User: What is the target, and where does the binder sit?

Reply: It is an immunity protein 35 domain-containing protein from Streptosporangiaceae, possibly just one domain. The site is mostly helical, with exposed leucines and isoleucines bordered by charged residues.

User: Here is the target: MTLDTRYLDERLAYLGGQLRRIDQAIAALSLLAIARRVRTVRPEAVTVGLAWSKDGDCLIPDGYYTADGRRIGYSADGACLDEDLWRSDSWETRLDATLGPYCAELTEINQEVWGAVTDDTDPESGMLLDGATRLKIDEVLAGGEPVLRLTERIMIAWRRWRARTASTSESGH

And the starting design, a 72-residue minibinder: MSSSSSSSSVIESLARRAFRLFRRFEFRLEFFQKIISDNDGGDDFDDGAEDLIEEVKKLYKSLRDLISIINN

Backbone model:
Amino acid sequence: MTLDTRYLDERLAYLGGQLRRIDQAIAALSLLAIARRVRTVRPEAVTVGLAWSKDGDCLIPDGYYTADGRRIGYSADGACLDEDLWRSDSWETRLDATLGPYCAELTEINQEVWGAVTDDTDPESGMLLDGATRLKIDEVLAGGEPVLRLTERIMIAWRRWRARTASTSESGH
Amino acid sequence: MSSSSSSSSVIESLARRAFRLFRRFEFRLEFFQKIISDNDGGDDFDDGAEDLIEEVKKLYKSLRDLISIINN
């Protein structure tokens, strides 16, 4: 019996599609991880700033903000008010380090999910590459609906497809 | 399997695609396991994460089996 290269090509295309779904699920879980970690460290935070790295290849954390748009630890004029921020292992430095890998995964995010949980809170951020994006913590945590339901739907649909495929080849029903 | 040199070239192309997909899948599974480990959060999310790991492990096994067939 010889291998059917068309079958193998179709199978690889299918597995590539499943990897894309998993990438989107990882991005959604990364949003949840970000929101949970920030809520734990700074419950007063309403948004998380996200900015492009210097090389422009991934998002990184860029501040944590209260409902009035003020960066936590700073005055309205930008003066540092929190002495912990002077430390090399400050709460912000540790939180940034924890969130870094999660923020890097957000470029794979489903665009509908992204649109539901971000906001443009900087009046001058209309400039594309220099703009800041704000992640809305409560939208991510809103019972998990936009983020977790997408992730669960992807995984449930994939499990159902796998079960039907396995059942068809073995049971014939 | 076809008996032409075209068939050999197609098989090599499939093997390269499969190998790239395999390496990317390993990298994504490793990071996914890391996120799950770092997110020992609420019960609702832990159940979904365990299901995701299991499904990804099944995909990994299927891909590995396909690569074995191609290289055989």

Reply: The binder meets the target mainly through two helices. All structures and binding effects here are predictions, and none has been measured.

User: What happens with Ser62 to Glu and Leu63 to Ala in the binder?

Reply: Computed binding goes up, and this variant becomes the running best. On helix 2, Ser62 only grazes the target's Arg11, whereas the longer, acidic Glu forms a salt bridge with it and lies against Leu15. That plausibly outweighs Ala63's weaker contact with Leu15, though neither substitution is tested alone.

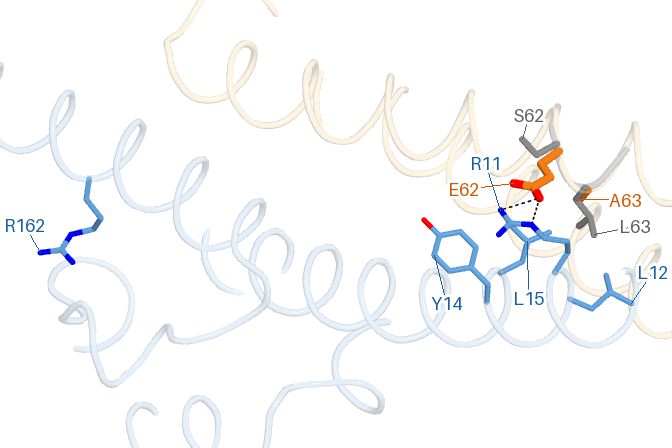
Ser62 to Glu and Leu63 to Ala, with old side chains gray, new ones orange, and target residues such as Arg11 and Leu15 blue. The close-ups each come from a single predicted structure, whose polar contacts are dashed; the discussion ignores those that don't recur across predictions.

User: What about Gly48 to Pro with Ile70 to Val?

Reply: Computed binding goes down. Pro48 reaches the target's Met155, where Gly had no steady contact, but the shorter Val70 nearly loses the target's Leu8. That loss, or proline straining helix 2, may be responsible.

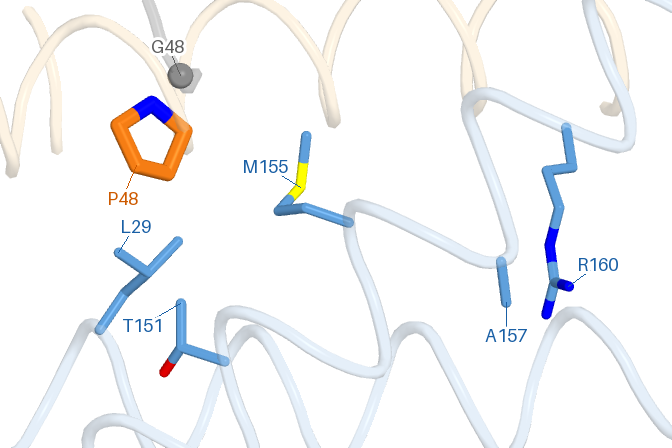
Gly48 to Pro, with the target's Leu29 and Met155.

User: And Phe25 to Leu with Leu59 to Ile?

Reply: This pair lowers computed binding. On helix 1, Leu25 keeps the target's Leu19 but loses Leu15, which the larger ring reached. Ile59 retains the target's Leu15 and Gln18 and adds Trp158, so the loss at 25 is the more visible suspect.

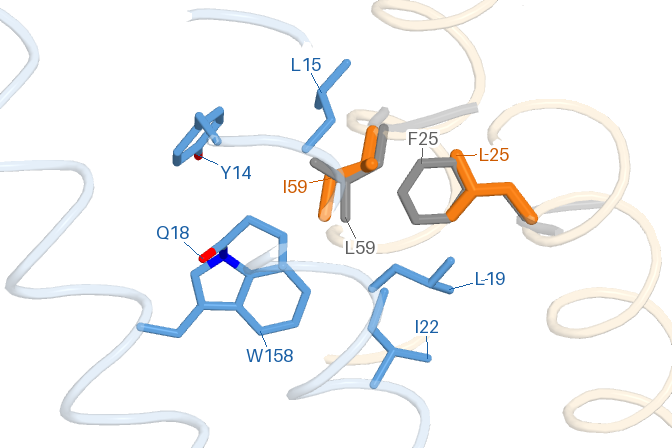
Phe25 to Leu and Leu59 to Ile, with the target's Leu15, Gln18, Leu19 and Trp158.

User: How do Leu14 to Phe, Arg17 to Gln and Arg24 to Met fare?

Reply: Computed binding stays about level, so the running best stands. Phe14 covers the same target patch as Leu: Thr5, Leu8, Asp9 and Leu12. Gln17 and Met24 give up salt bridges to the target's Asp9 and Asp23 while still touching Leu12 and Leu19, suggesting those charges are dispensable.

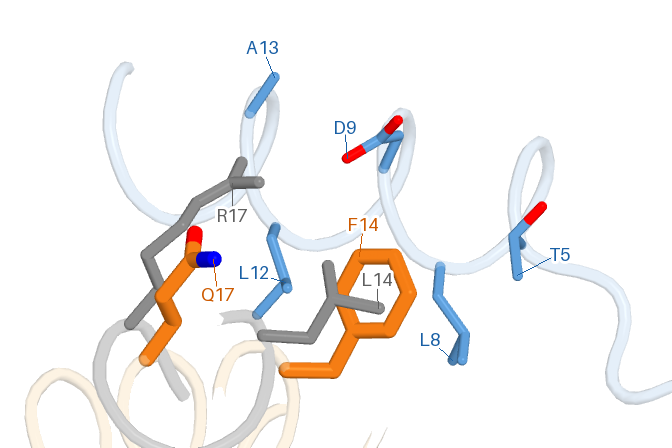
Leu14 to Phe and Arg17 to Gln, with the target's Thr5, Leu8, Asp9 and Leu12.

User: What does Phe31 to Leu with Ile70 to Pro do?

Reply: Computed binding goes down sharply. Phe31 spans the target's Ile26, Tyr102 and Glu105, while Leu keeps only Glu105. Pro70 lets go of the target's Leu8, and the binder shifts position. Losing hydrophobic contact at both ends of the site probably explains the drop.

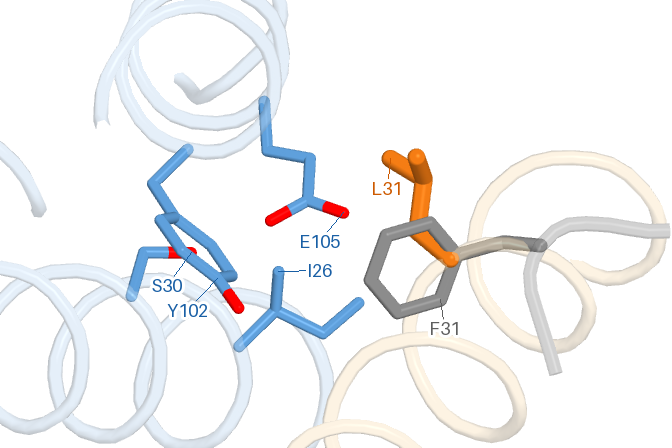
Phe31 to Leu, with the target's Ile26, Tyr102 and Glu105.

User: Next, Arg24 to Ser, Phe32 to Leu and Glu55 to Gln?

Reply: Up goes computed binding, and all three carry forward. Glu55 only brushes the target's Gln18, but neutral Gln hydrogen-bonds to Arg21. Ser24 keeps the target's Leu19 without the Asp23 salt bridge, and Leu32 keeps Ile26. The binder's Asn39 also gains a hydrogen bond to the target's Tyr102. The new bonds may help, but the credit is shared.

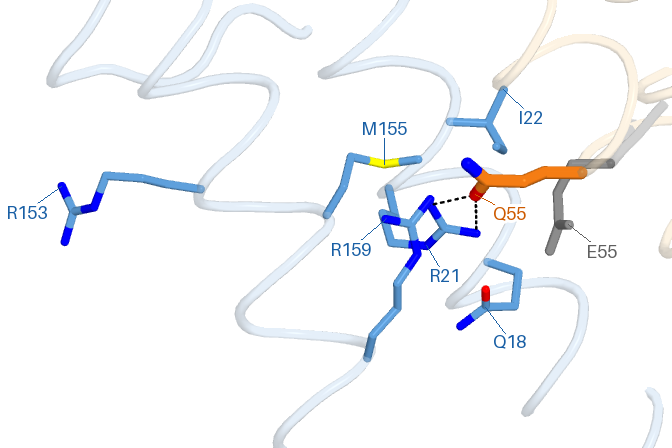
Glu55 to Gln, with the target's Gln18 and Arg21.

User: What about Leu21 to Val and Arg28 to Ser?

Reply: Computed binding hardly moves, and neither is kept. Val21 holds the target's Leu15 but loses Leu12. Ser28 gives up Arg's salt bridge to the target's Asp23 and most of its contact with Leu19 and Ile26. The contacts do not explain why this costs so little.

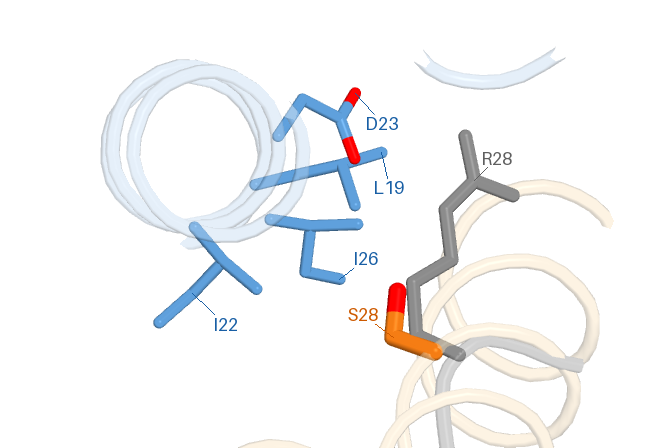
Arg28 to Ser, with the target's Leu19, Ile22, Asp23 and Ile26.

User: And Leu14 to Val, Arg28 to His and Glu62 to Ala?

Reply: Here computed binding goes down. His28 trades the salt bridge for hydrogen bonds to the target's Asp23 and Glu105. Val14 loses the target's Thr5 and Asp9, and Ala62 scarcely reaches Arg11 or Leu15. Since position 28 tolerated Ser, the shortening at 14 and 62 seems the likelier cause.

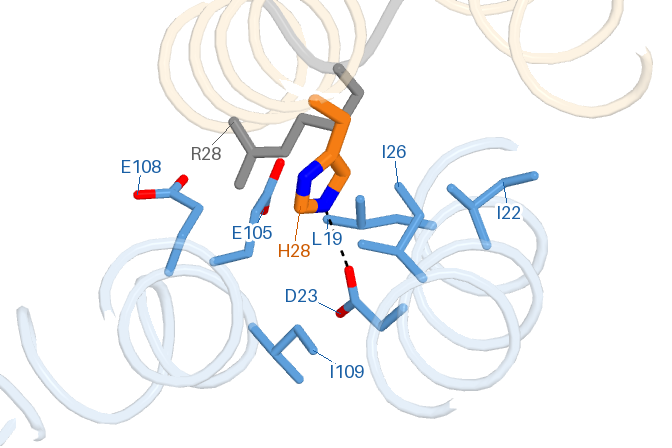
Arg28 to His, with the target's Asp23, Ile26 and Glu105.

User: How about Ile35 to Arg with Leu66 to Met?

Reply: Computed binding falls. Arg35 leaves Ile's target partners, Leu29, Ala33 and Tyr102, for a salt bridge with Glu105, and the binder shifts. Met66 keeps the target's Arg11 and Leu12 and adds Leu8. A charge probably suits the hydrophobic patch around 35 poorly.

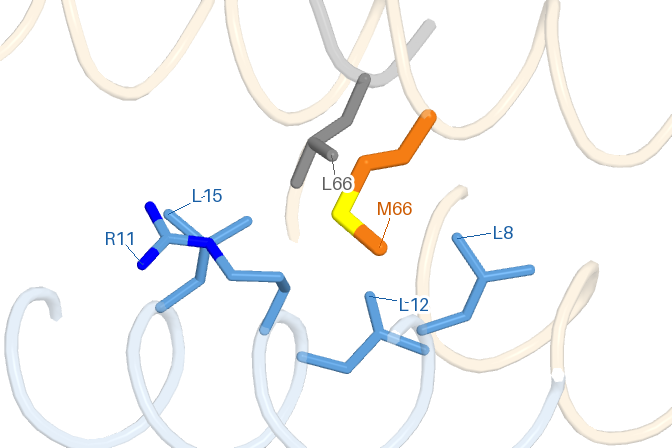
Leu66 to Met, with the target's Leu8, Arg11 and Leu12.

User: What of Ile11 to Phe and Glu62 to Met?

Reply: Computed binding is about the same, and the running best stays. Phe11 exchanges the target's Leu3 for Thr5 and Leu8. Met62 loses the Arg11 salt bridge but lies against the target's Tyr14 and Leu15, so reach may matter more than charge here.

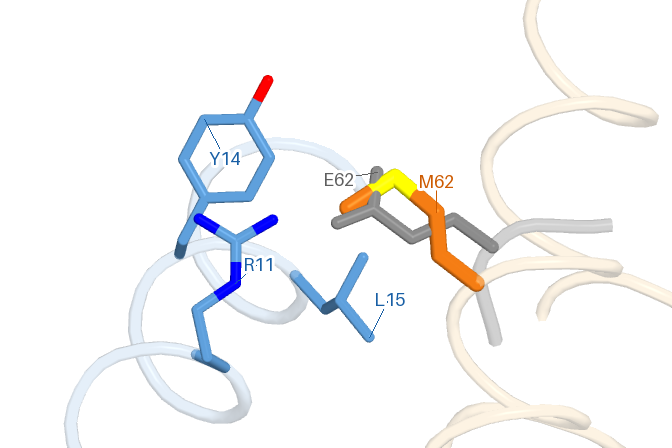
Glu62 to Met, with the target's Arg11, Tyr14 and Leu15.

User: And Ile11 to Asn, Ala49 to Glu and Leu59 to Gln?

Reply: They bring computed binding down. Asn11 has only slight contact with the target's Leu3, while Glu49 brings a charge against Leu29. Gln59 hydrogen-bonds to the target's Gln18 but loses Ile22. Polar groups on these greasy surfaces may cost more than the new bond returns.

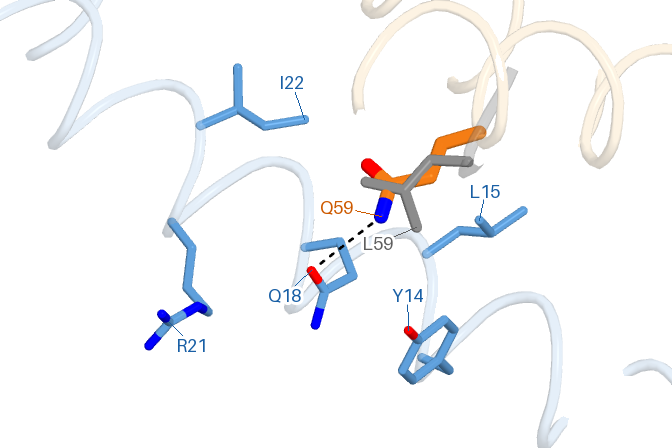
Leu59 to Gln, with the target's Leu15, Gln18 and Ile22.

User: What about Glu30 to Arg, Leu66 to Ile and Ile70 to Leu?

Reply: Computed binding holds steady, and none carries forward. Position 30 has no stable target contact with either charge. Ile66 swaps the target's Arg11 for Leu8 while keeping Leu12, and Leu70 still meets Leu8. Similarly sized hydrophobic side chains appear interchangeable here.

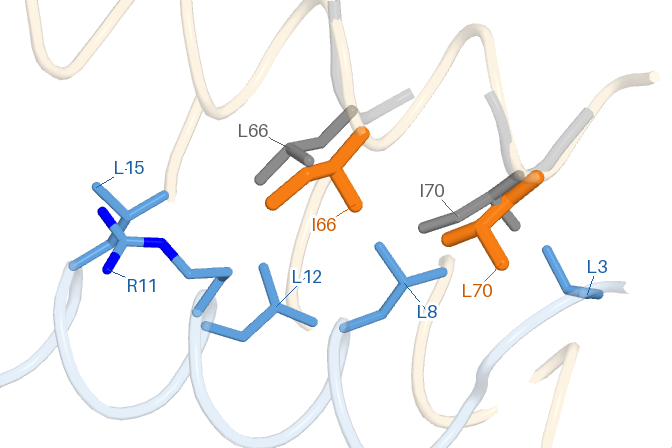
Leu66 to Ile and Ile70 to Leu, with the target's Leu8, Arg11 and Leu12.

User: And Leu14 to Tyr with Leu66 to Ile?

Reply: There is no clear change in computed binding, so both are dropped. Tyr14 keeps Leu's contacts, adds the target's Leu3, and hydrogen-bonds to Asp9 and the Thr5 backbone. Ile66 keeps the target's Leu12 but loses Arg11. The new bonds may merely replace bonds to water.

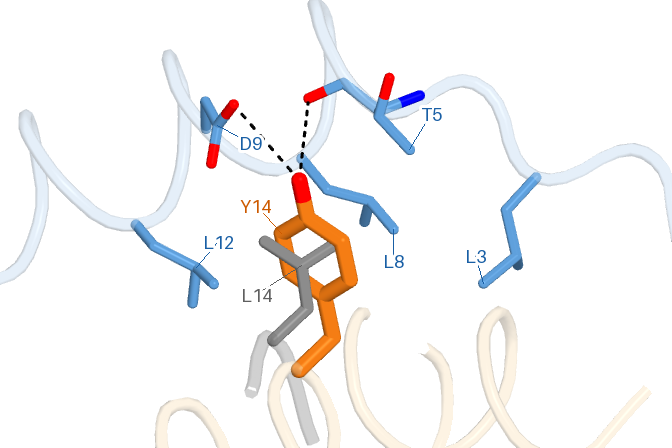
Leu14 to Tyr, with the target's Leu3, Thr5 and Asp9.

User: What do Val10 to Ala and Val56 to Ile do?

Reply: They leave computed binding about where it was, and the running best is unchanged. Ala10 loses the target's Thr5, apparently a minor edge contact. Ile56 rests against the target's Ile22, just as Val does.

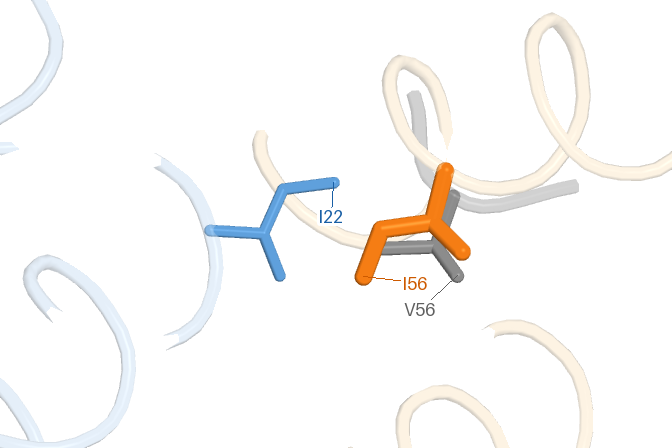
Val56 to Ile, with the target's Ile22.

User: How about Lys34 to Phe with Phe45 to Ile?

Reply: Computed binding goes up, giving a new running best. Lys34 has no steady target contact, whereas Phe lies against Pro101 and Tyr102, good partners for an aromatic ring. Ile45 loses the target's Leu29 but keeps Leu32, Ala33 and Arg36. The binder's Asp38 and Asp44 also gain salt bridges to the target's Arg37 and Arg36, respectively. Either substitution could contribute.

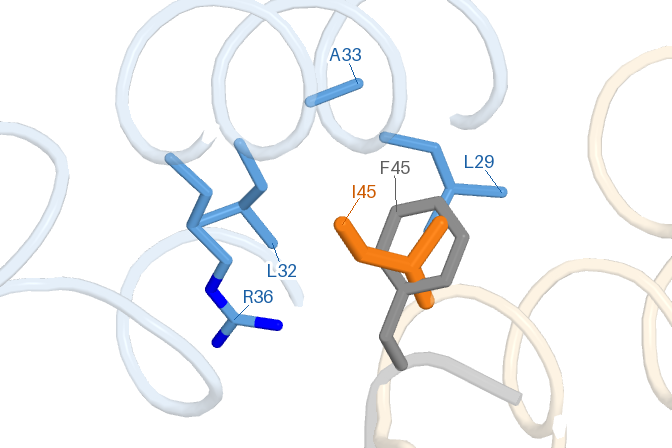
Phe45 to Ile, with the target's Leu29, Leu32, Ala33 and Arg36.

User: And Leu32 to Pro with Leu59 to Ile?

Reply: Computed binding goes down steeply. Beforehand, Leu32 meets the target's Ile26, and Leu59 meets Leu15, Gln18 and Ile22. The variant cannot be placed reliably, so its contacts are unknown. Proline may disrupt helix 1, though Ile59 also featured in an earlier decline.

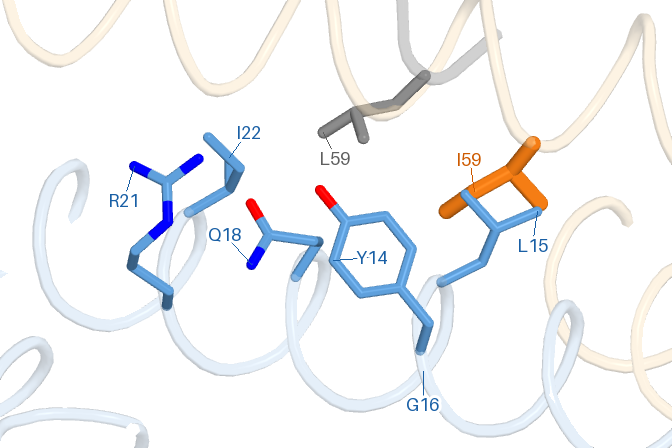
Leu59 to Ile, with the variant overlaid on the earlier design's pose beside the target's Leu15, Gln18 and Ile22.

User: Which design is best overall?

Reply: The one combining Arg24 to Ser, Phe32 to Leu, Lys34 to Phe, Phe45 to Ile, Glu55 to Gln, Ser62 to Glu and Leu63 to Ala. Its computed binding is far above the start's, and its interface is confidently predicted.

Its sequence is: MSSSSSSSSVIESLARRAFRLFRSFEFRLEFLQFIISDNDGGDDIDDGAEDLIEQVKKLYKEARDLISIINN

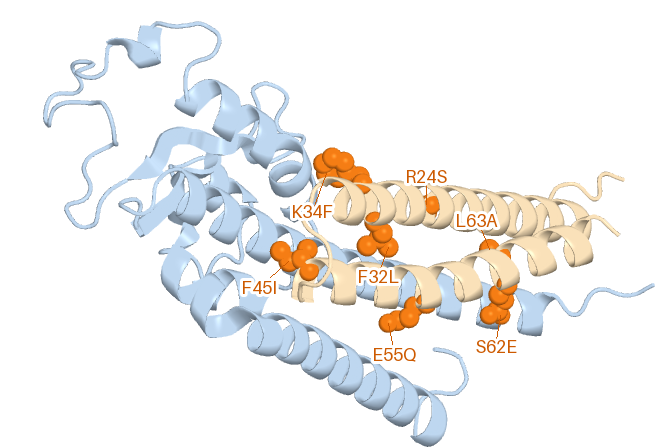
The final complex, with the target pale blue, the binder pale orange, and side chains that differ from the start as orange spheres.

User: What does this target want from a binder?

Reply: The predictions favor hydrophobic cover along the site, though grouped substitutions make each position's role an inference. The target's Leu8 and Leu12 suit Leu or an aromatic at binder position 14, and Leu or Ile at 66 and 70. Its Leu15, Leu19 and Ile22 suit the binder's Phe25 and Leu59. The target's Ile26 to Ala33 stretch, Pro101 and Tyr102 suit the binder's Phe31, Leu32, Phe34, Ile35 and Ile45.

Along the edge, the predictions favor a long side chain at binder position 62, and Gln55 facing the target's Arg21. Salt bridges from binder positions 17, 24 and 28 appear optional. Avoid prolines within the helices, shrinking the side chains at 14, 25, 31, 62 or 70, and polar replacements at 11, 35 or 59.